# Nanobody recognition of immunity protein 10

The target is immunity protein 10 of a polymorphic toxin system from Pseudomonadota, or possibly one domain of it. Its site spans several strands and neighbouring loops, with aromatic, aliphatic and charged side chains. The binder is a 120-residue nanobody.

Target sequence: MMTYDLYGVECLNLVSAKAQIEALAGILFEERDSTYHGGVYYLYGDNSSEHFVLKNNIDPYDGEPVEQEFSDYPVLLYVNATGRSLELMEILKRKAGFSLLRHEVF

Starting nanobody: QVQLQESGGGLVQAGGSLRLSCAASGSIFRLDAMGWYRQAPGKEREFVAGITSDGRTYYADSVKGRFTISRDNDTVYLQMNSLKPEDTAVYYCAANPNLGAWDDDPTAYWGQGTQVTVSS

Computed backbone of the complex, before any changes:
């Protein structure tokens, strides 16, 4: 059973959110630079296992939010293919600015 | 395991048209971004066109007005008109559960590619 969660981050910029997620989830992000993720973004893992994507909610082609339904959240955290969704929800709820926006179980 | 299968490539005269298709199978989760990349010999892979699950479309400047991307669920199509010799490349289908992920990153799923050759 694998879960795909999307969090919105309101009160932290990208670098600060990175540091808090690394501490709370026990992971290390790789910094990447991508036109399509709004420039600099952070990646943990790959498509064969649990992977996290932390990015600005900006589409570089038109300046609109990548997640248009969630335009109020300047930073997005994708937690994909995780077996620890409930643990992460509890941990992330303890920090200001982390809101669960989407929860999909497969 | 997501599997992407391209079809529709081939040899065509300059000014001609081709239609590429890519079907995703084996996915049990949402594929928010699907699209096409191409790689000519000796060059880096470059973005061609993308489409989101909500229907937003994106095109490289070099193909705007000539190529049209469309999508029906987990099948994506690329209509290529007014083809030029510089469009010659292997065309790869890509898919990603993350919106806006048109890059070559490890979260993307890739097809095996289909050759498009445009002769003058």

Residues are numbered sequentially along each chain, without an antibody numbering scheme. All structures and all changes in binding come from computation, not from measurement. Each design carries mutations in the current lead, the best nanobody so far, which at first is the starting sequence.

Design 1. With glutamine in place of Asp32 in CDR1 and asparagine in place of Arg56 in CDR2, the nanobody is predicted to bind more weakly. In the lead, Asp32 forms a salt bridge with target Arg102, and Arg56 pairs with target Asp59 and Asp62. Both mutations remove a charge, but the variant cannot be placed reliably on the target, and their effects cannot be separated. Neither is kept.

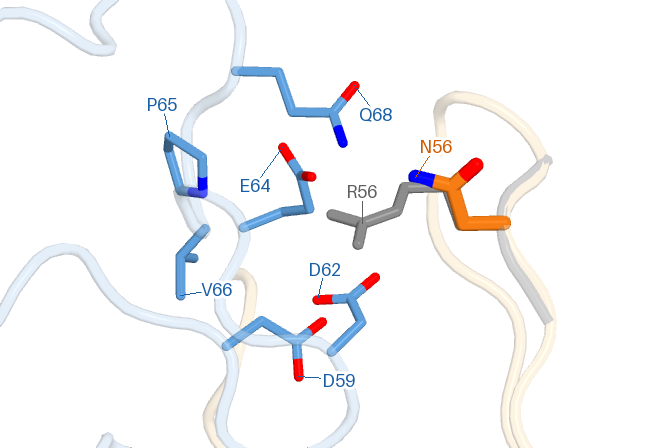
Asparagine in place of Arg56, overlaid on the earlier pose near target Asp59 and Asp62, with the old side chain gray, the new one orange and target residues blue. The close-ups each come from a single predicted structure, whose polar contacts are dashed; only those that persist from model to model count as bonds in the text.

Design 2. Histidine in place of Leu99, in CDR3, scores far above the starting nanobody. Leucine lies against target Val66 and Glu67 and hydrogen-bonds through its backbone to target Lys55. Histidine instead rests on target Val53 and Tyr78, where a flat, polar ring plausibly fits well. Other contacts shift too: binder Asp103 gains a salt bridge to target Arg32, while binder Asp32 loses both its bridge and its unfavorable closeness to target Glu67. The gain may reflect this wider resettling. This design becomes the current lead.

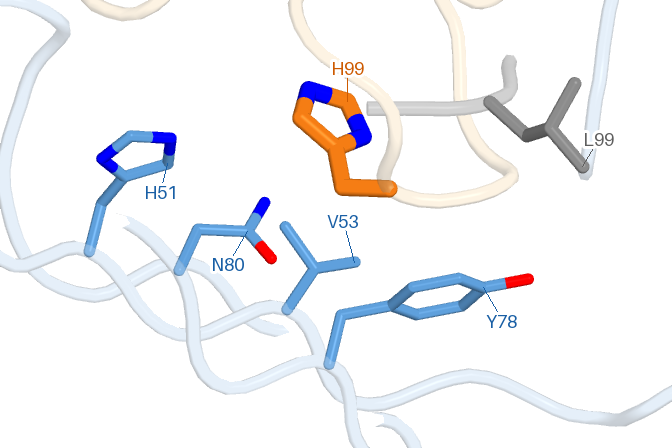
Histidine in place of Leu99 near target Val53 and Tyr78, with the old binder laid onto the new pose.

Design 3. Threonine in place of both Ile28 in CDR1 and Pro106 in CDR3 gives a nanobody predicted to bind worse than the lead. Thr28 only grazes target Phe106, which isoleucine lies against. Thr106 retains the backbone hydrogen bond to target Asn47 but loses proline's contact with target Leu43 and Asp46. Poorer packing is a possible cause, though neither mutation is isolated. Both are dropped.

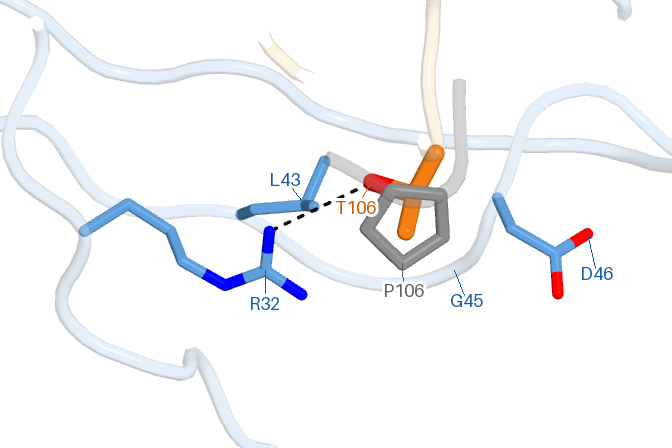
Threonine in place of Pro106, near target Leu43 and Asp46.

Design 4. Tyrosine in place of Asp105, in CDR3, is predicted to bind much more weakly. The aspartate hydrogen-bonds to target Tyr41 and nestles against target Arg32 and Leu43, whereas tyrosine finds no lasting contact. A small acid beside an arginine and a hydroxyl group probably suits this spot better than a bulky neutral ring. Asp105 stays.

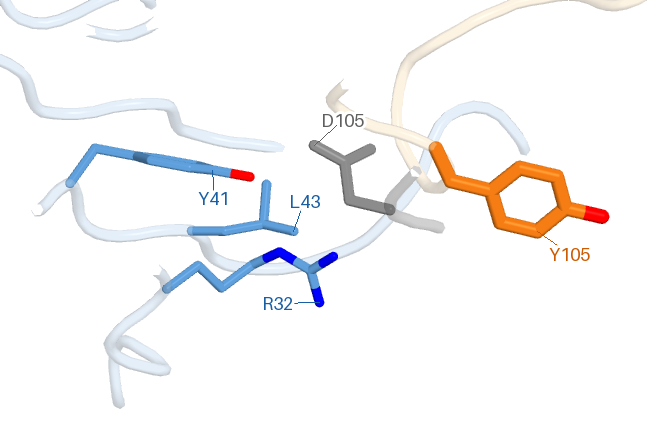
Tyrosine in place of Asp105, with target Arg32, Tyr41 and Leu43.

Design 5. Arginine in place of Tyr58 in CDR2, together with isoleucine in place of Thr107 in CDR3, scores far below the lead. Tyr58 hydrogen-bonds to target His37 and Asp59 and lies against target Tyr61, while Thr107 touches target Leu43 and His51. The variant has no dependable modelled position, so the failing contact cannot be identified. The lead is unchanged.

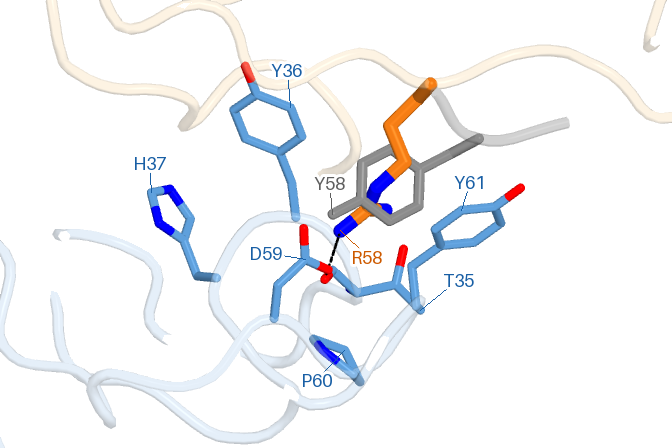
Arginine in place of Tyr58, near target His37, Asp59 and Tyr61.

Design 6. Tyrosine in place of both Trp102 and Asp105, in CDR3, is predicted to bind far worse. Trp102 contacts target His37 and makes a backbone hydrogen bond to target Ser34. Tyr102 keeps the first contact and hydrogen-bonds to target Lys55 instead, while Tyr105 again fails to settle on the target. Tyr105 alone brings a large drop in design 4, so little can be concluded about position 102. Both mutations are set aside.

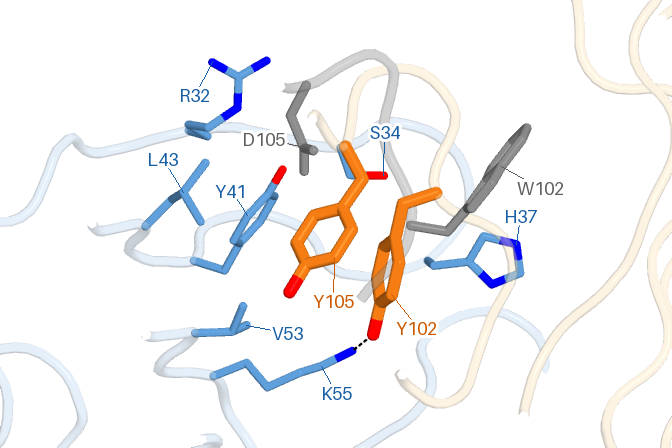
Tyrosine in place of Trp102 and Asp105, with target Arg32, His37, Tyr41 and Lys55.

Design 7. With tyrosine in place of Arg56, the nanobody falls far below the lead in predicted binding. Arginine bridges target Asp59 and Asp62 and hydrogen-bonds to the backbone of target Pro65. Tyrosine merely brushes target Gln68. This acidic loop appears to call for a positive charge, which an aromatic ring cannot supply. Arg56 remains.

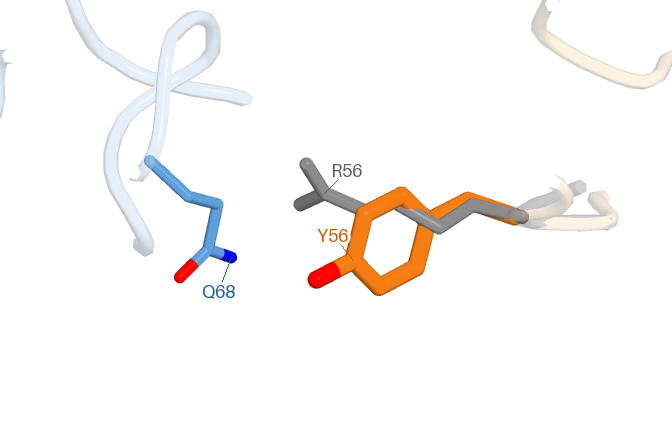
Tyrosine in place of Arg56 near target Gln68, with the old binder laid onto the new pose.

Design 8. Glutamine in place of Arg56, combined with proline in place of Ala101 in CDR3, is predicted to bind much more weakly. Glutamine is long and polar but neutral, and it only skims the acidic loop, without salt bridges. Pro101 trades alanine's contact with target Tyr41 for a backbone hydrogen bond to target His37. The lost charge is a likely contributor, although proline may also matter. Neither is carried forward.

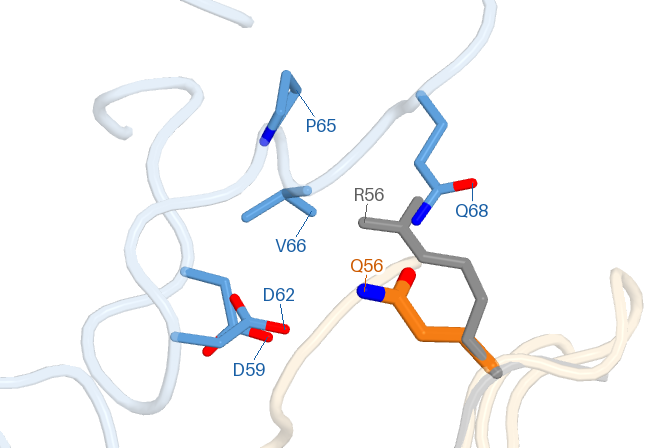
Glutamine in place of Arg56 near target Asp59 and Asp62, with the old binder laid onto the new pose.

Design 9. Leucine in place of Ala101 scores below the lead. The larger side chain still meets target Tyr41 and also reaches target Val53. However, binder Asp103 loses its salt bridge, and binder Asp105 draws away from target Arg32 and Leu43. The extra bulk may displace the rest of CDR3, costing more than it adds. Alanine is retained.

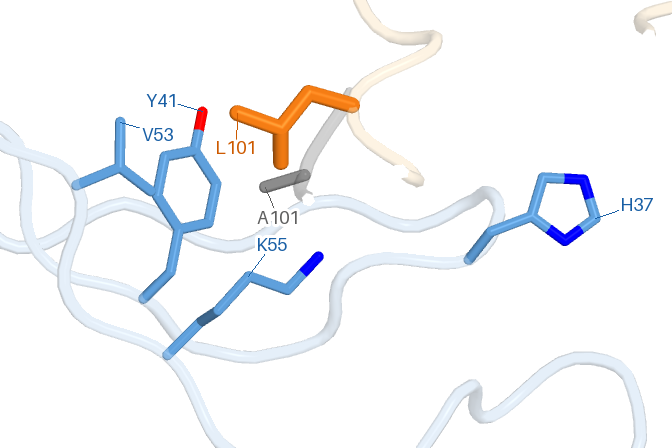
Leucine in place of Ala101, with target Tyr41 and Val53.

Design 10. Asparagine in place of Arg56, this time alone, is predicted to bind far worse. The short, neutral amide makes only glancing contact with target Asp62, and both salt bridges disappear. CDR3 also loosens from target Arg32. Hydrogen-bonding capacity alone seems insufficient at position 56, and the lead stands.

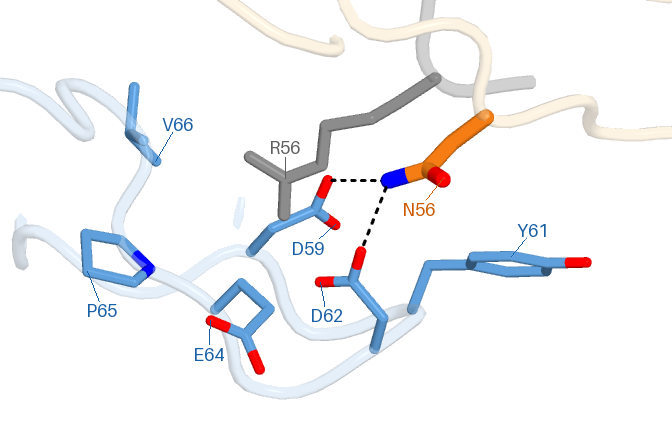
Asparagine in place of Arg56, near target Asp59, Asp62 and Pro65.

Design 11. Aspartate in place of Gly100 and valine in place of Asp103, both in CDR3, give weaker predicted binding. Glycine makes backbone hydrogen bonds to target His37 and Lys55, which Asp100 exchanges for a salt bridge to that lysine. Val103 lies against target Ser34, His37 and Tyr41, but lacks the aspartate's bridge to target Arg32 and hydrogen bond to Tyr41. The new contacts apparently do not repay the old, though either mutation could be responsible. Both are discarded.

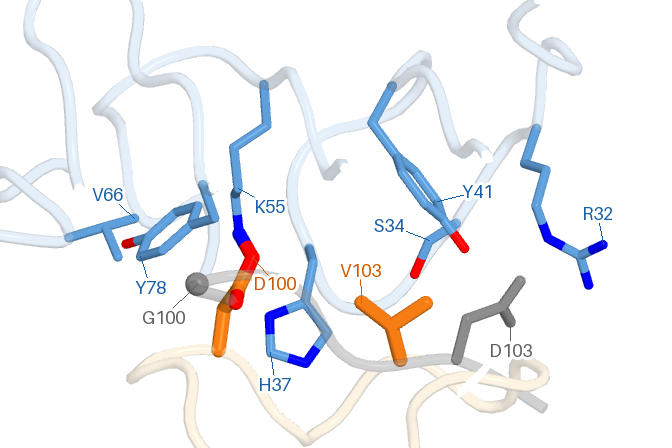
Aspartate in place of Gly100 and valine in place of Asp103, with target Arg32, His37, Tyr41 and Lys55.

Design 12. A nanobody with valine in place of Asp104, in CDR3, scores below the lead. Asp104 hydrogen-bonds to target Arg32 through its backbone; valine hardly reaches that arginine, and the neighbouring binder Asp103 loses its bridge. Since the original contact involves the backbone, the effect may be indirect, through loop shape or overall charge. Asp104 is kept.

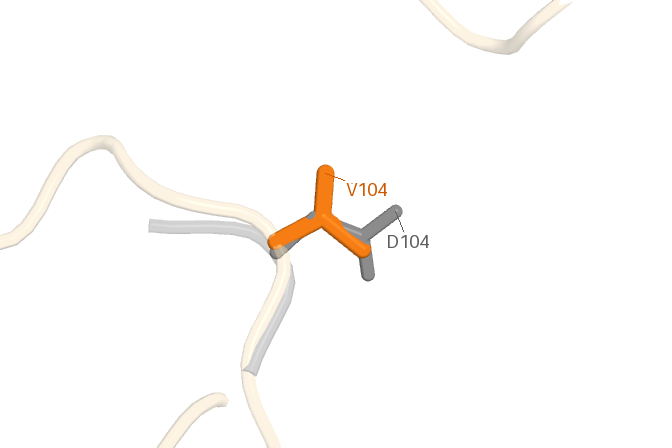
Valine in place of Asp104, with no target residue close enough to be drawn.

Design 13. Isoleucine in place of Phe29, in CDR1, is predicted to bind about as well as the lead. Phenylalanine lies against target Tyr4 and Phe106, and isoleucine keeps only the former, while binder Asn98 gains contact with target Tyr78. A hydrophobic side chain without a ring seems adequate here. With no clear gain, Phe29 stays.

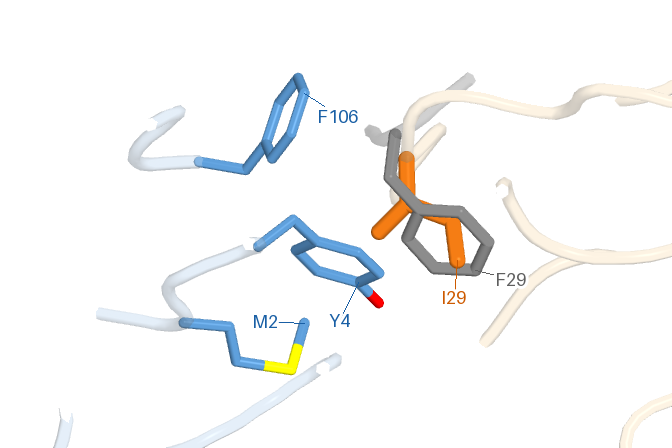
Isoleucine in place of Phe29, near target Tyr4 and Phe106.

Design 14. Valine in place of Gly100, with isoleucine in place of Thr107, scores far below the lead. No trustworthy complex emerges, so the new contacts are unknown. Valine could restrict the backbone that bonds to target His37 and Lys55, and isoleucine could crowd target Leu43 and His51. Ile107 also appears in design 5, but never alone. Neither mutation is adopted.

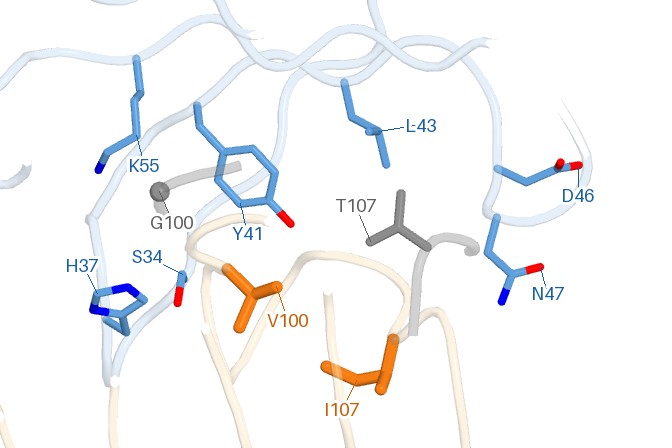
Valine in place of Gly100 and isoleucine in place of Thr107, overlaid on the earlier pose near target His37, Leu43 and Lys55.

Design 15. Threonine in place of Gly100 is predicted to bind more weakly. It touches target Lys55 but loses both of glycine's backbone hydrogen bonds. Aspartate also loses them, which suggests that this part of CDR3 needs the close approach or backbone freedom that glycine allows. Gly100 remains.

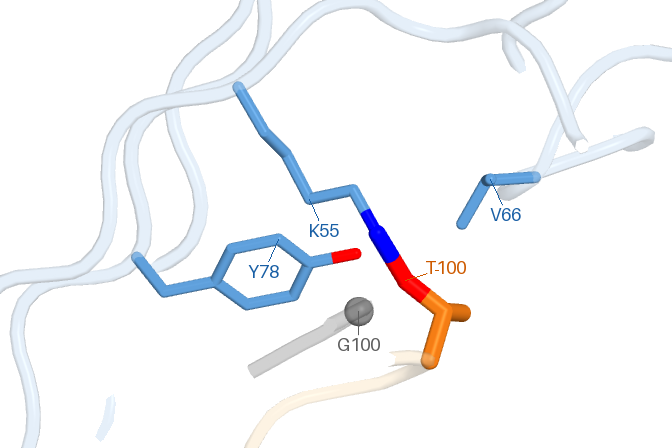
Threonine in place of Gly100, with target Lys55, Val66 and Tyr78.

Design 16. With serine in place of Ile28 and lysine in place of Arg56, the nanobody is predicted to bind more tightly. Serine gives up most contact with target Phe106. Lysine loses the bond to target Pro65 but preserves both salt bridges to target Asp59 and Asp62, consistent with a need for positive charge. Binder Phe47 and Tyr59 gain backbone hydrogen bonds to target Tyr36 and Tyr61, respectively, and binder Pro97 meets target Tyr4. The bridge from binder Asp103 to target Arg32 disappears, so it seems dispensable. Neither mutation can be credited alone, and both pass into the new lead.

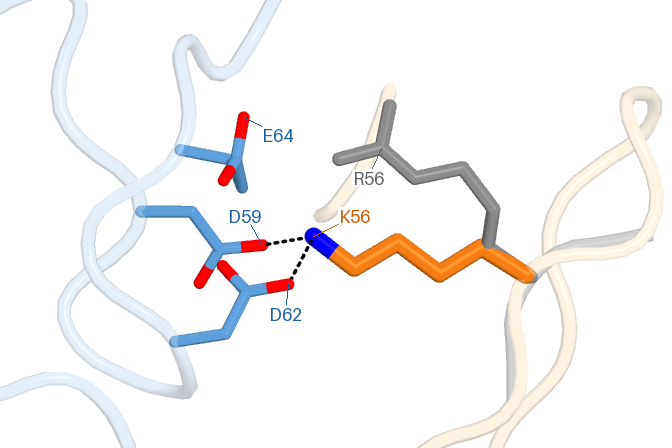
Lysine in place of Arg56 near target Asp59, Asp62 and Glu64, with the old binder laid onto the new pose.

Design 17. Glutamate in place of Tyr109, in CDR3, scores below the current lead. Tyrosine lies against target Asn47 and hydrogen-bonds to its backbone, while glutamate offers only a hydrogen bond to that residue. Farther away, binder Phe29 leaves target Tyr4 and Phe106, and binder Arg30 moves onto them. The ring may help hold the binder's orientation. Tyr109 is retained.

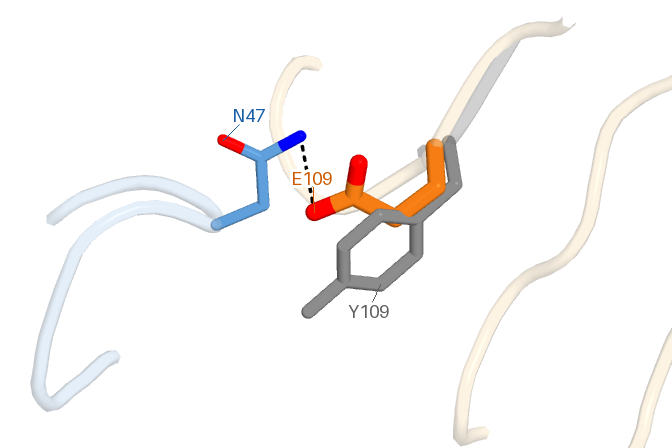
Glutamate in place of Tyr109, beside target Asn47.

The best overall is design 16, carrying Ser28, Lys56 and His99. It is predicted to bind far better than the starting nanobody, and its interface is modelled with confidence.

Final nanobody: QVQLQESGGGLVQAGGSLRLSCAASGSSFRLDAMGWYRQAPGKEREFVAGITSDGKTYYADSVKGRFTISRDNDTVYLQMNSLKPEDTAVYYCAANPNHGAWDDDPTAYWGQGTQVTVSS

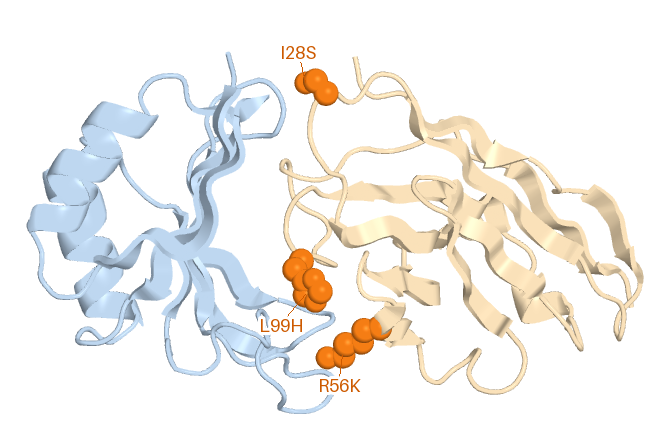
The final complex, with the target pale blue, the binder pale orange and side chains that differ from the start as orange spheres.

The predictions favor a positive side chain, lysine or arginine, at binder position 56, facing target Asp59 and Asp62. In CDR3 they favor histidine over leucine at 99, although its partner shifts to target Val66 in the final model. They also favor glycine at 100 for backbone bonding to target His37, a small residue at 101, aspartate at 104, aspartate at 105 beside target Tyr41, and tyrosine at 109 against target Asn47. Position 29, by target Tyr4, accepts either phenylalanine or isoleucine. Binder Tyr58, Asp103, Pro106 and Thr107 also carry the interface, but are changed only in pairs, so their individual needs are less certain. The changes to avoid, by these predictions, are neutral residues at 56, added bulk at 100 or 101, valine at 104, tyrosine at 105 and glutamate at 109.